A Helical Minibinder Against the OCT Domain of Obg

The binder covered a mixed surface on the OCT domain of the GTPase Obg from Phytoplasma australiense. A helix, neighbouring strands and loops came together there to present a patch of aromatic and aliphatic side chains, bordered by polar and charged groups.

Target sequence: DLNSETQTFTINKNKEGVFVVSGRQVEIFSHRTDFNNEAAVKRFNYLLKKIGIEEALKQKGAKLGDQVKICNYLFDFVI

Starting binder, 68 residues: MSRREYLRELREPLVRQLERWLRVLRRAREEGGDGEEDEAEEKAAKFNITIYIWKIREVEEELERERQ

Predicted structure:
Amino acid sequence: DLNSETQTFTINKNKEGVFVVSGRQVEIFSHRTDFNNEAAVKRFNYLLKKIGIEEALKQKGAKLGDQVKICNYLFDFVI
Amino acid sequence: MSRREYLRELREPLVRQLERWLRVLRRAREEGGDGEEDEAEEKAAKFNITIYIWKIREVEEELERERQ
Repeated sequence: DLNSETQTFTINKNKEGVFVVSGRQVEIFSHRTDFNNEAAVKRFNYLLKKIGIEEALKQKGAKLGDQVKICNYLFDFVI
Repeated sequence: MSRREYLRELREPLVRQLERWLRVLRRAREEGGDGEEDEAEEKAAKFNITIYIWKIREVEEELERERQ
């Protein structure tokens, strides 16, 4: 499942090499996610896959351990 | 490279990154304040730890299936 039905995010690589992901949906979910709750973390990760962020990052050259920023959160790209 | 060999080679960097984020989390808890930046760092560390653990488990389960 790609984002072919709707465009809900953008990805830009900043000067530090960090992939900055923007989009209302992903920002709302990141703020709603209780990162102390494993199931909530897994649901957030599934959302990223479902809306195509993971694949888009791969296409832009992201590799294991590269940094991905969503709002003020700094995550690792894992895959 | 075979699928099994690929999975074995992938596991080590996953474990290394997990260990890195565990150190980040420990440091944030011992030295961090209650500020917004400290809270975000702790949340990011918890997310990354969860995802790395999940991926390592997935790799180990697939390696078990590949033994047959």

All structures and effects on binding were computed with a model, and none was measured.

In the starting complex, the binder's second helix made most of the contacts. Its F47 sat among target F35, V41, F44 and F75, while its I51 rested against target V41, N45 and V78. The first helix met target L64 through P13 and L14. Both helices converged on target D76, which formed a salt bridge with binder R20 and hydrogen bonds with binder W21, Y52 and, through its backbone, N48. Each candidate was made from, and compared with, the best design so far, called the baseline.

The binder changes N48Y and T50I together ranked far below the starting design. N48 had touched target F75 and bonded to the D76 backbone, and T50 had touched target V41. The candidate had no reliable placement on the target. A bulky tyrosine may have been unable to stand in for the compact amide, but N48Y was not tested alone.

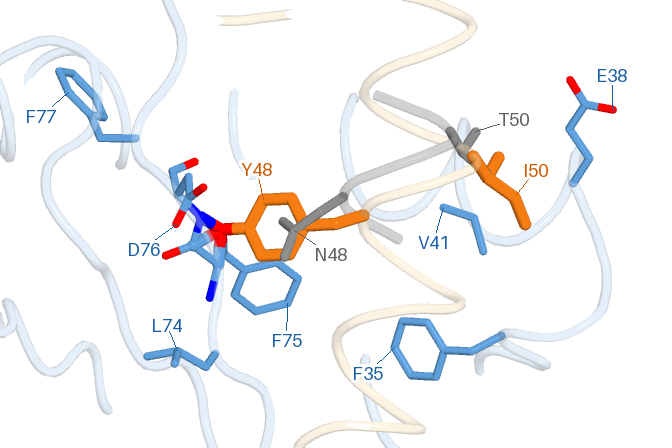
N48Y and T50I near target V41, F75 and D76, with old side chains in gray, new ones in orange and target residues in blue. Dashes in these pictures mark polar contacts in a single prediction; the description keeps to bonds found in a majority of the models.

F47Y ranked better and became the baseline. The ring kept its contacts with target F35, V41, F44 and F75, and the residue gained a hydrogen bond to target N45. Tyrosine probably suited the site because it preserved the aromatic fit while offering a hydroxyl to a polar neighbour.

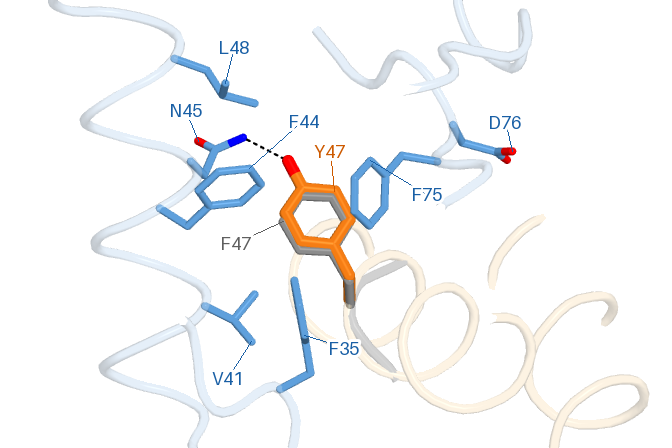
F47Y among target F35, V41, F44, N45 and F75.

A candidate combining K43F and Y52K scored far below the baseline. Binder K43 had lain against target F35 and Y73, while Y52 had bonded to target D76 and touched V78. No dependable complex emerged. Although lysine could in principle pair with aspartate, it lacks tyrosine's rigid, broad face; either change could have caused the decline.

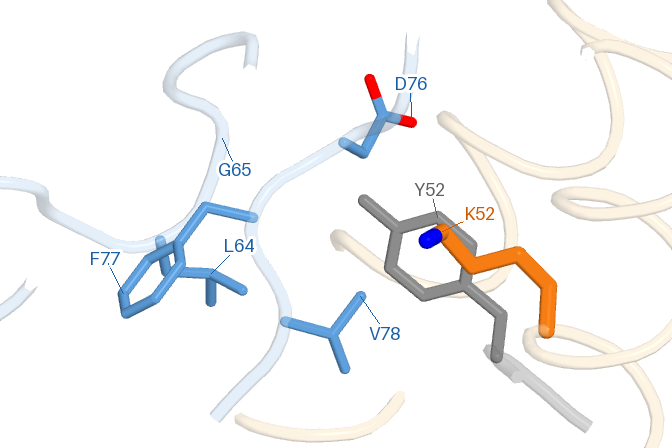
Y52K beside target D76, F77 and V78.

W54R left the ranking essentially unchanged and was not kept. The tryptophan had rested on target K42 and N45. Arginine bonded to N45 but brought its positive charge near target K49, and binder I51 lost contact with target V41. The gain and the costs may have cancelled.

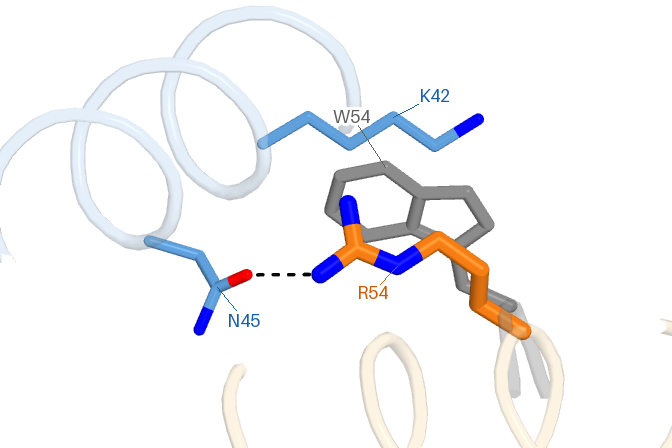
W54R beside target K42 and N45.

With L14Y and A44E, the design ranked lower. Y14 retained the contact with target L64, reached V78 and bonded to the I79 backbone. E44 exchanged alanine's contact with target F75 for contacts with Y73 and L74, including a bond to the L74 backbone. Binder N48 also lost touch with target F75. The new hydrogen bonds may not have repaid the looser fit around that ring or the cost of stripping water from glutamate.

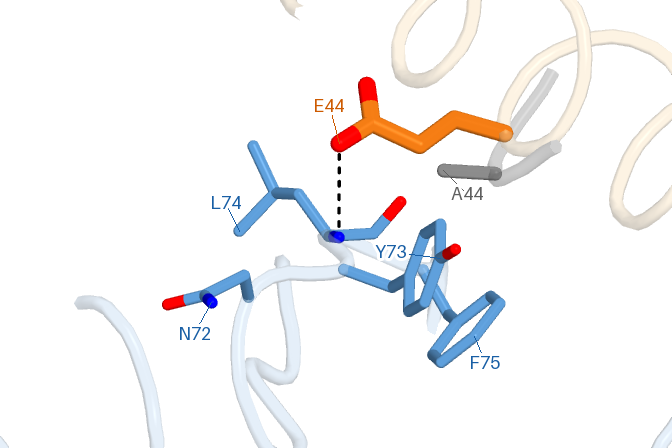
A44E near target Y73, L74 and F75.

The pair A44F and K55W was predicted to destabilize the complex greatly. Binder A44 had touched target F75, and K55 had lain along target V78 and I79. The model could not place the candidate with confidence. Crowding by one or both large rings was a plausible cause.

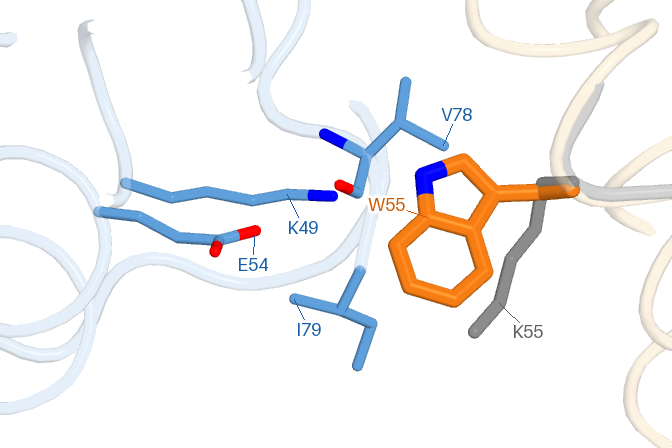
K55W near target V78 and I79, with the candidate laid onto the baseline's pose.

K43R ranked worse. Arginine preserved both the positive charge and the contacts with target F35 and Y73. Nearby, however, binder A44 lost its contact with target F75, while binder N48 gained a bond to the target's L74 backbone. The broader side chain may have disturbed the seating of the helix.

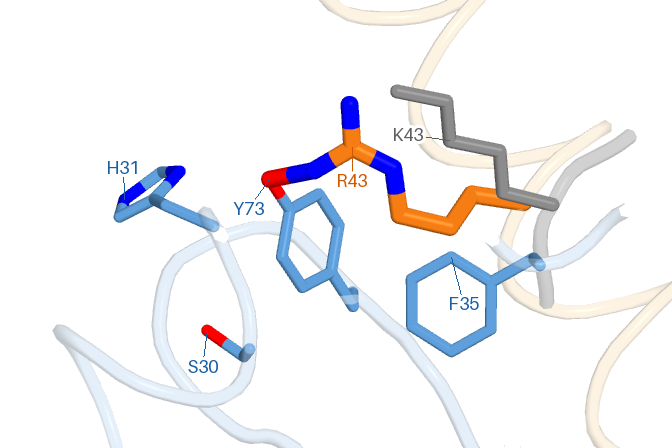
K43R near target F35 and Y73.

Y47R scored far below the baseline. Arginine still touched target F35 and F75 and reached Y73, but gave up V41, F44 and the bond to N45. The binder shifted: its T50 met target F35 and its I51 met F75, while its A40 and K43 lost their earlier contacts. This suggested that the aromatic ring helped position the whole helix, a role that a flexible, charged side chain filled poorly.

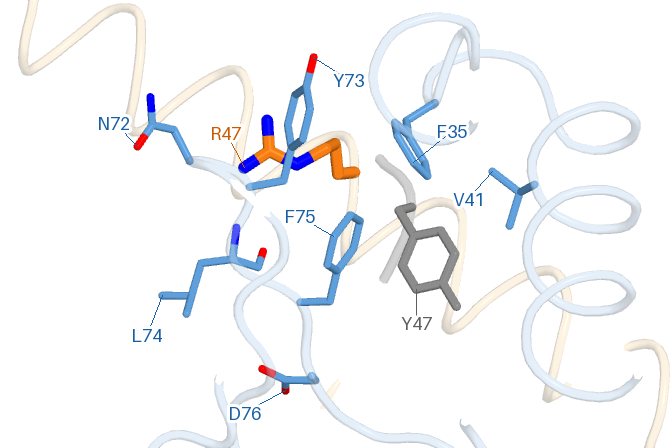
Y47R with target F35, V41, Y73 and F75.

Y47K with N48Q ranked far worse, and no convincing arrangement of the complex was found. The changes removed the ring from the hydrophobic patch and lengthened the amide side chain that had bonded to the target's D76 backbone. The result agreed with a preference for an aromatic residue at binder position 47, although glutamine could also have contributed.

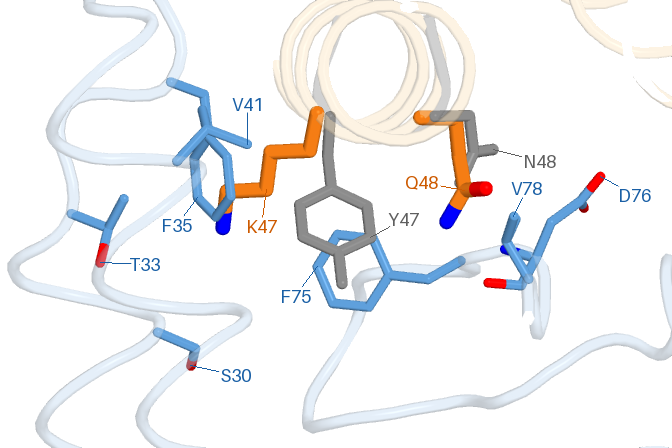
Y47K and N48Q near target F35, V41, F75 and D76, with the candidate laid onto the baseline's pose.

A40L was predicted to destabilize the complex. Alanine had touched target Y73, and leucine touched both N72 and Y73. The wider contact gave no clear explanation for the decline.

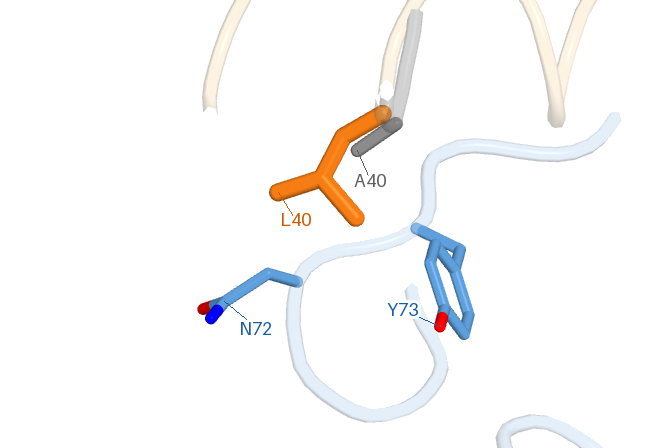
A40L beside target N72 and Y73.

Q17N and D38A together ranked far higher, and both entered the baseline. Binder Q17 had only grazed target D76, and the shorter asparagine instead brushed target L64 and G65. Binder position 38 had no persistent target contact before or after. These contacts did not explain so large a gain. Alanine generally favors a helix more than aspartate does, which may have helped, but neither change was isolated.

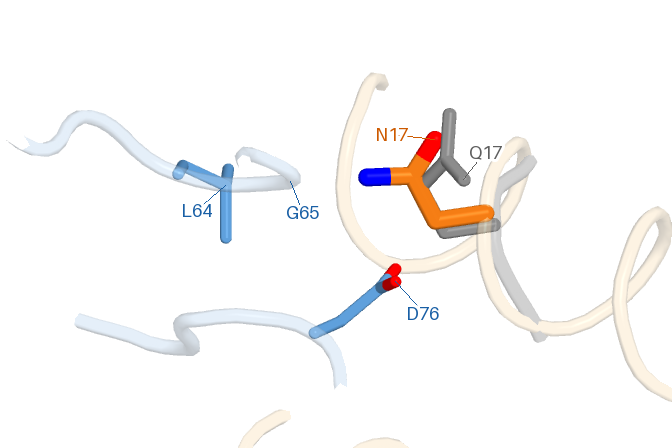
Q17N near target L64, G65 and D76.

The candidate carrying K46I and T50I ranked about level with the new baseline and was set aside. I46 still touched target N36 but lost lysine's hydrogen bond to it. I50 kept the contact with target V41 and extended to E38. A lost polar interaction may have offset the added surface contact.

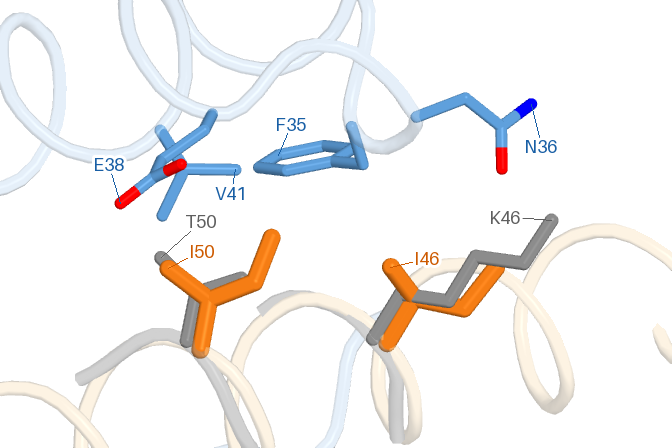
K46I and T50I near target F35, N36, E38 and V41.

L14R with R20E made little difference to the ranking, and neither was retained. R14 stayed against target L64 and bonded to the I79 backbone, whereas E20 gave up the salt bridge to target D76 and found no lasting partner. Binder A44 and T50 gained contacts with target L74 and E38, respectively. The salt bridge thus appeared dispensable, at least alongside these gains.

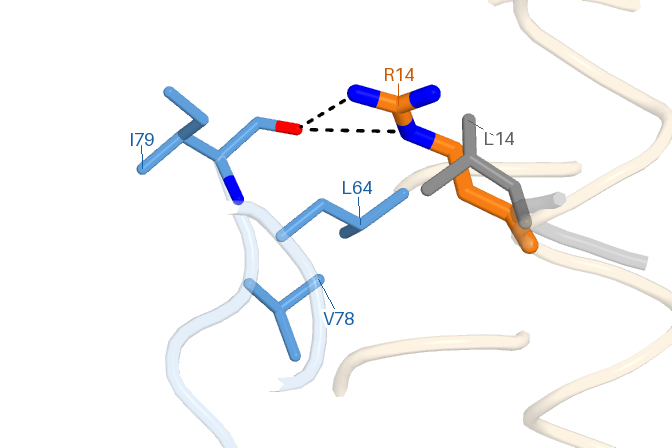
L14R near target L64, V78 and I79.

K43G paired with T50I scored above the baseline, and both changes were carried forward. Glycine gave up lysine's contact with target Y73 and only skimmed F35. I50 again reached target E38 as well as V41, and binder A44 gained a contact with target L74. Less bulk at position 43 may have let the helix settle, consistent with the poorer result for arginine there, but the benefit could not be assigned to either change alone.

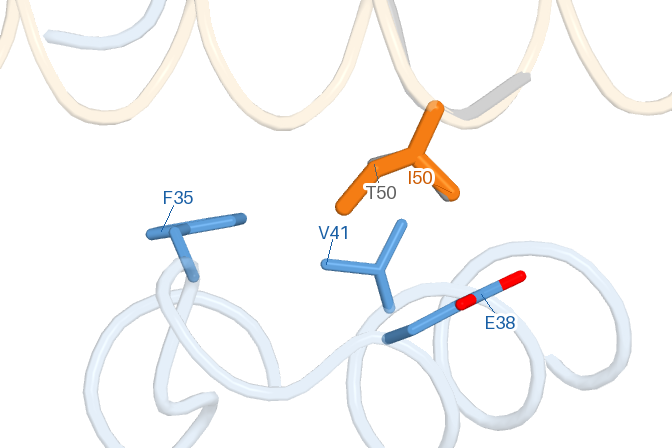
T50I beside target F35, E38 and V41.

R4A and K46I produced a near tie, so the baseline stood. Binder position 4 made no sustained contact in either form. K46 had touched target F35 and N36 and bonded to N36, whereas isoleucine approached both only lightly. Once again, a candidate lost that hydrogen bond without an evident net penalty.

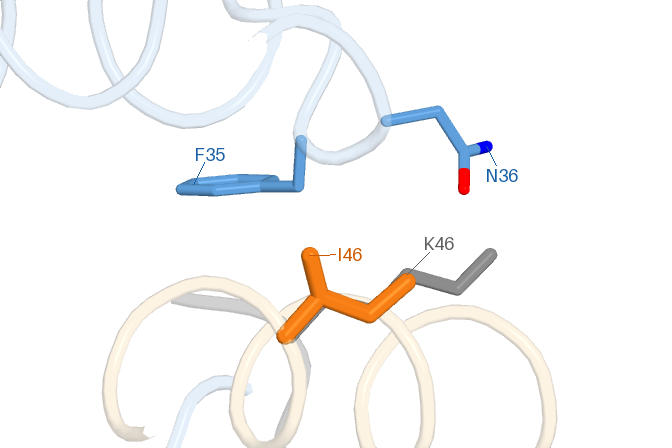
K46I beside target F35 and N36.

A40L, made on the updated baseline, ranked lower. Alanine already touched both target N72 and Y73, so leucine added no partner, and binder A44 lost its contacts with target Y73 and L74. Two declines in different backgrounds suggested that this position was better served by a small side chain.

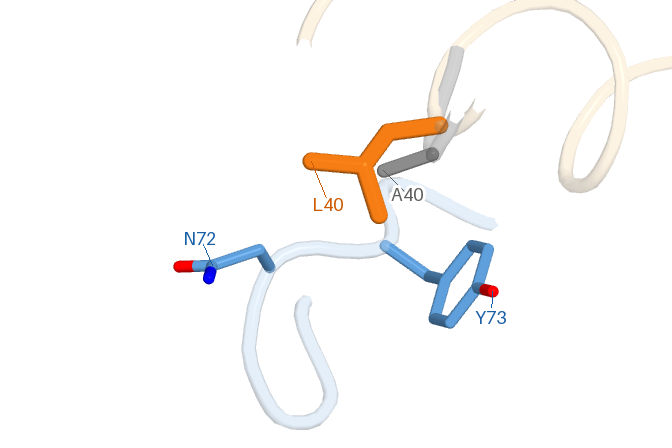
A40L with target N72 and Y73.

W54E with E58Q scored about the same as the baseline and was not adopted. E54 replaced tryptophan's contacts with target K42 and N45 by a salt bridge to K42. Binder position 58 had no regular partner on the target in either design. Charge pairing apparently could substitute for the broad ring without improving on it.

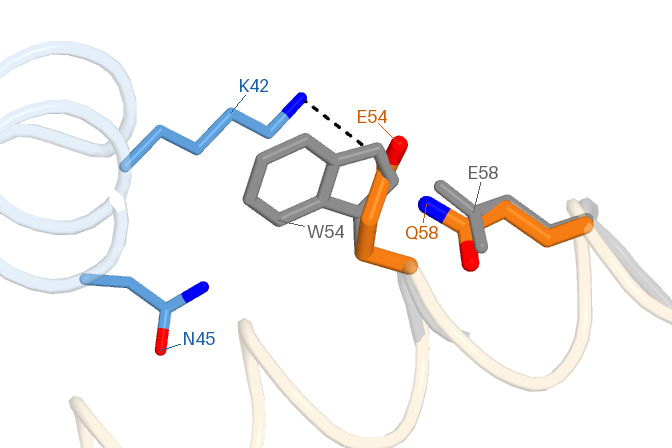
W54E and E58Q with target K42 and N45.

G33D had no appreciable effect on the ranking and was not kept. Neither glycine nor aspartate at this binder loop position made lasting contact with the target, in keeping with the neutral result.

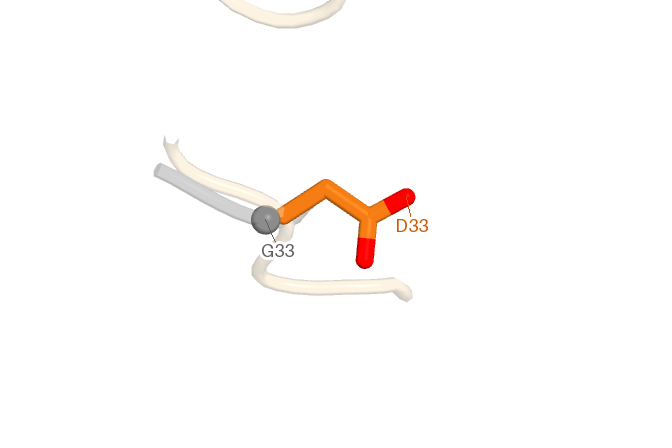
G33D, with no target residue close enough to be drawn.

The best design overall carried Q17N, D38A, K43G, F47Y and T50I. It ranked far above the starting binder, and its interface was predicted with confidence.

Final sequence: MSRREYLRELREPLVRNLERWLRVLRRAREEGGDGEEAEAEEGAAKYNIIIYIWKIREVEEELERERQ

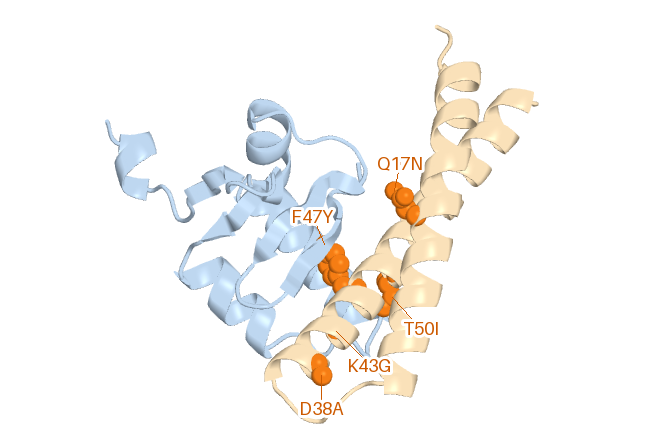
The whole final complex, with the target in pale blue, the binder in pale orange and side chains that differ from the start as orange spheres.

The predictions favored an aromatic residue at binder position 47 against target F35, V41, F44 and F75, preferably a tyrosine able to bond to N45. In the best design, isoleucines at binder positions 50 and 51 extended the nonpolar cover over target V41, while binder W21, N48 and Y52 supplied hydrogen bonds to target D76. Every candidate that replaced N48 or Y52 ranked far lower, although each carried a second change. Small residues were favored where the second helix passed target Y73 and F75: alanine at 40 and 44, and glycine at 43 in combination with I50. Binder N17 and A38 were strongly favored as a pair, for reasons the contacts left open.

Binder positions 20, 46 and 54 were more forgiving in the combinations tried. The predictions argued against a positive charge in place of the ring at 47, against added bulk at 40, 43 or 44, and against gaining peripheral hydrogen bonds at the expense of a close fit around target F75.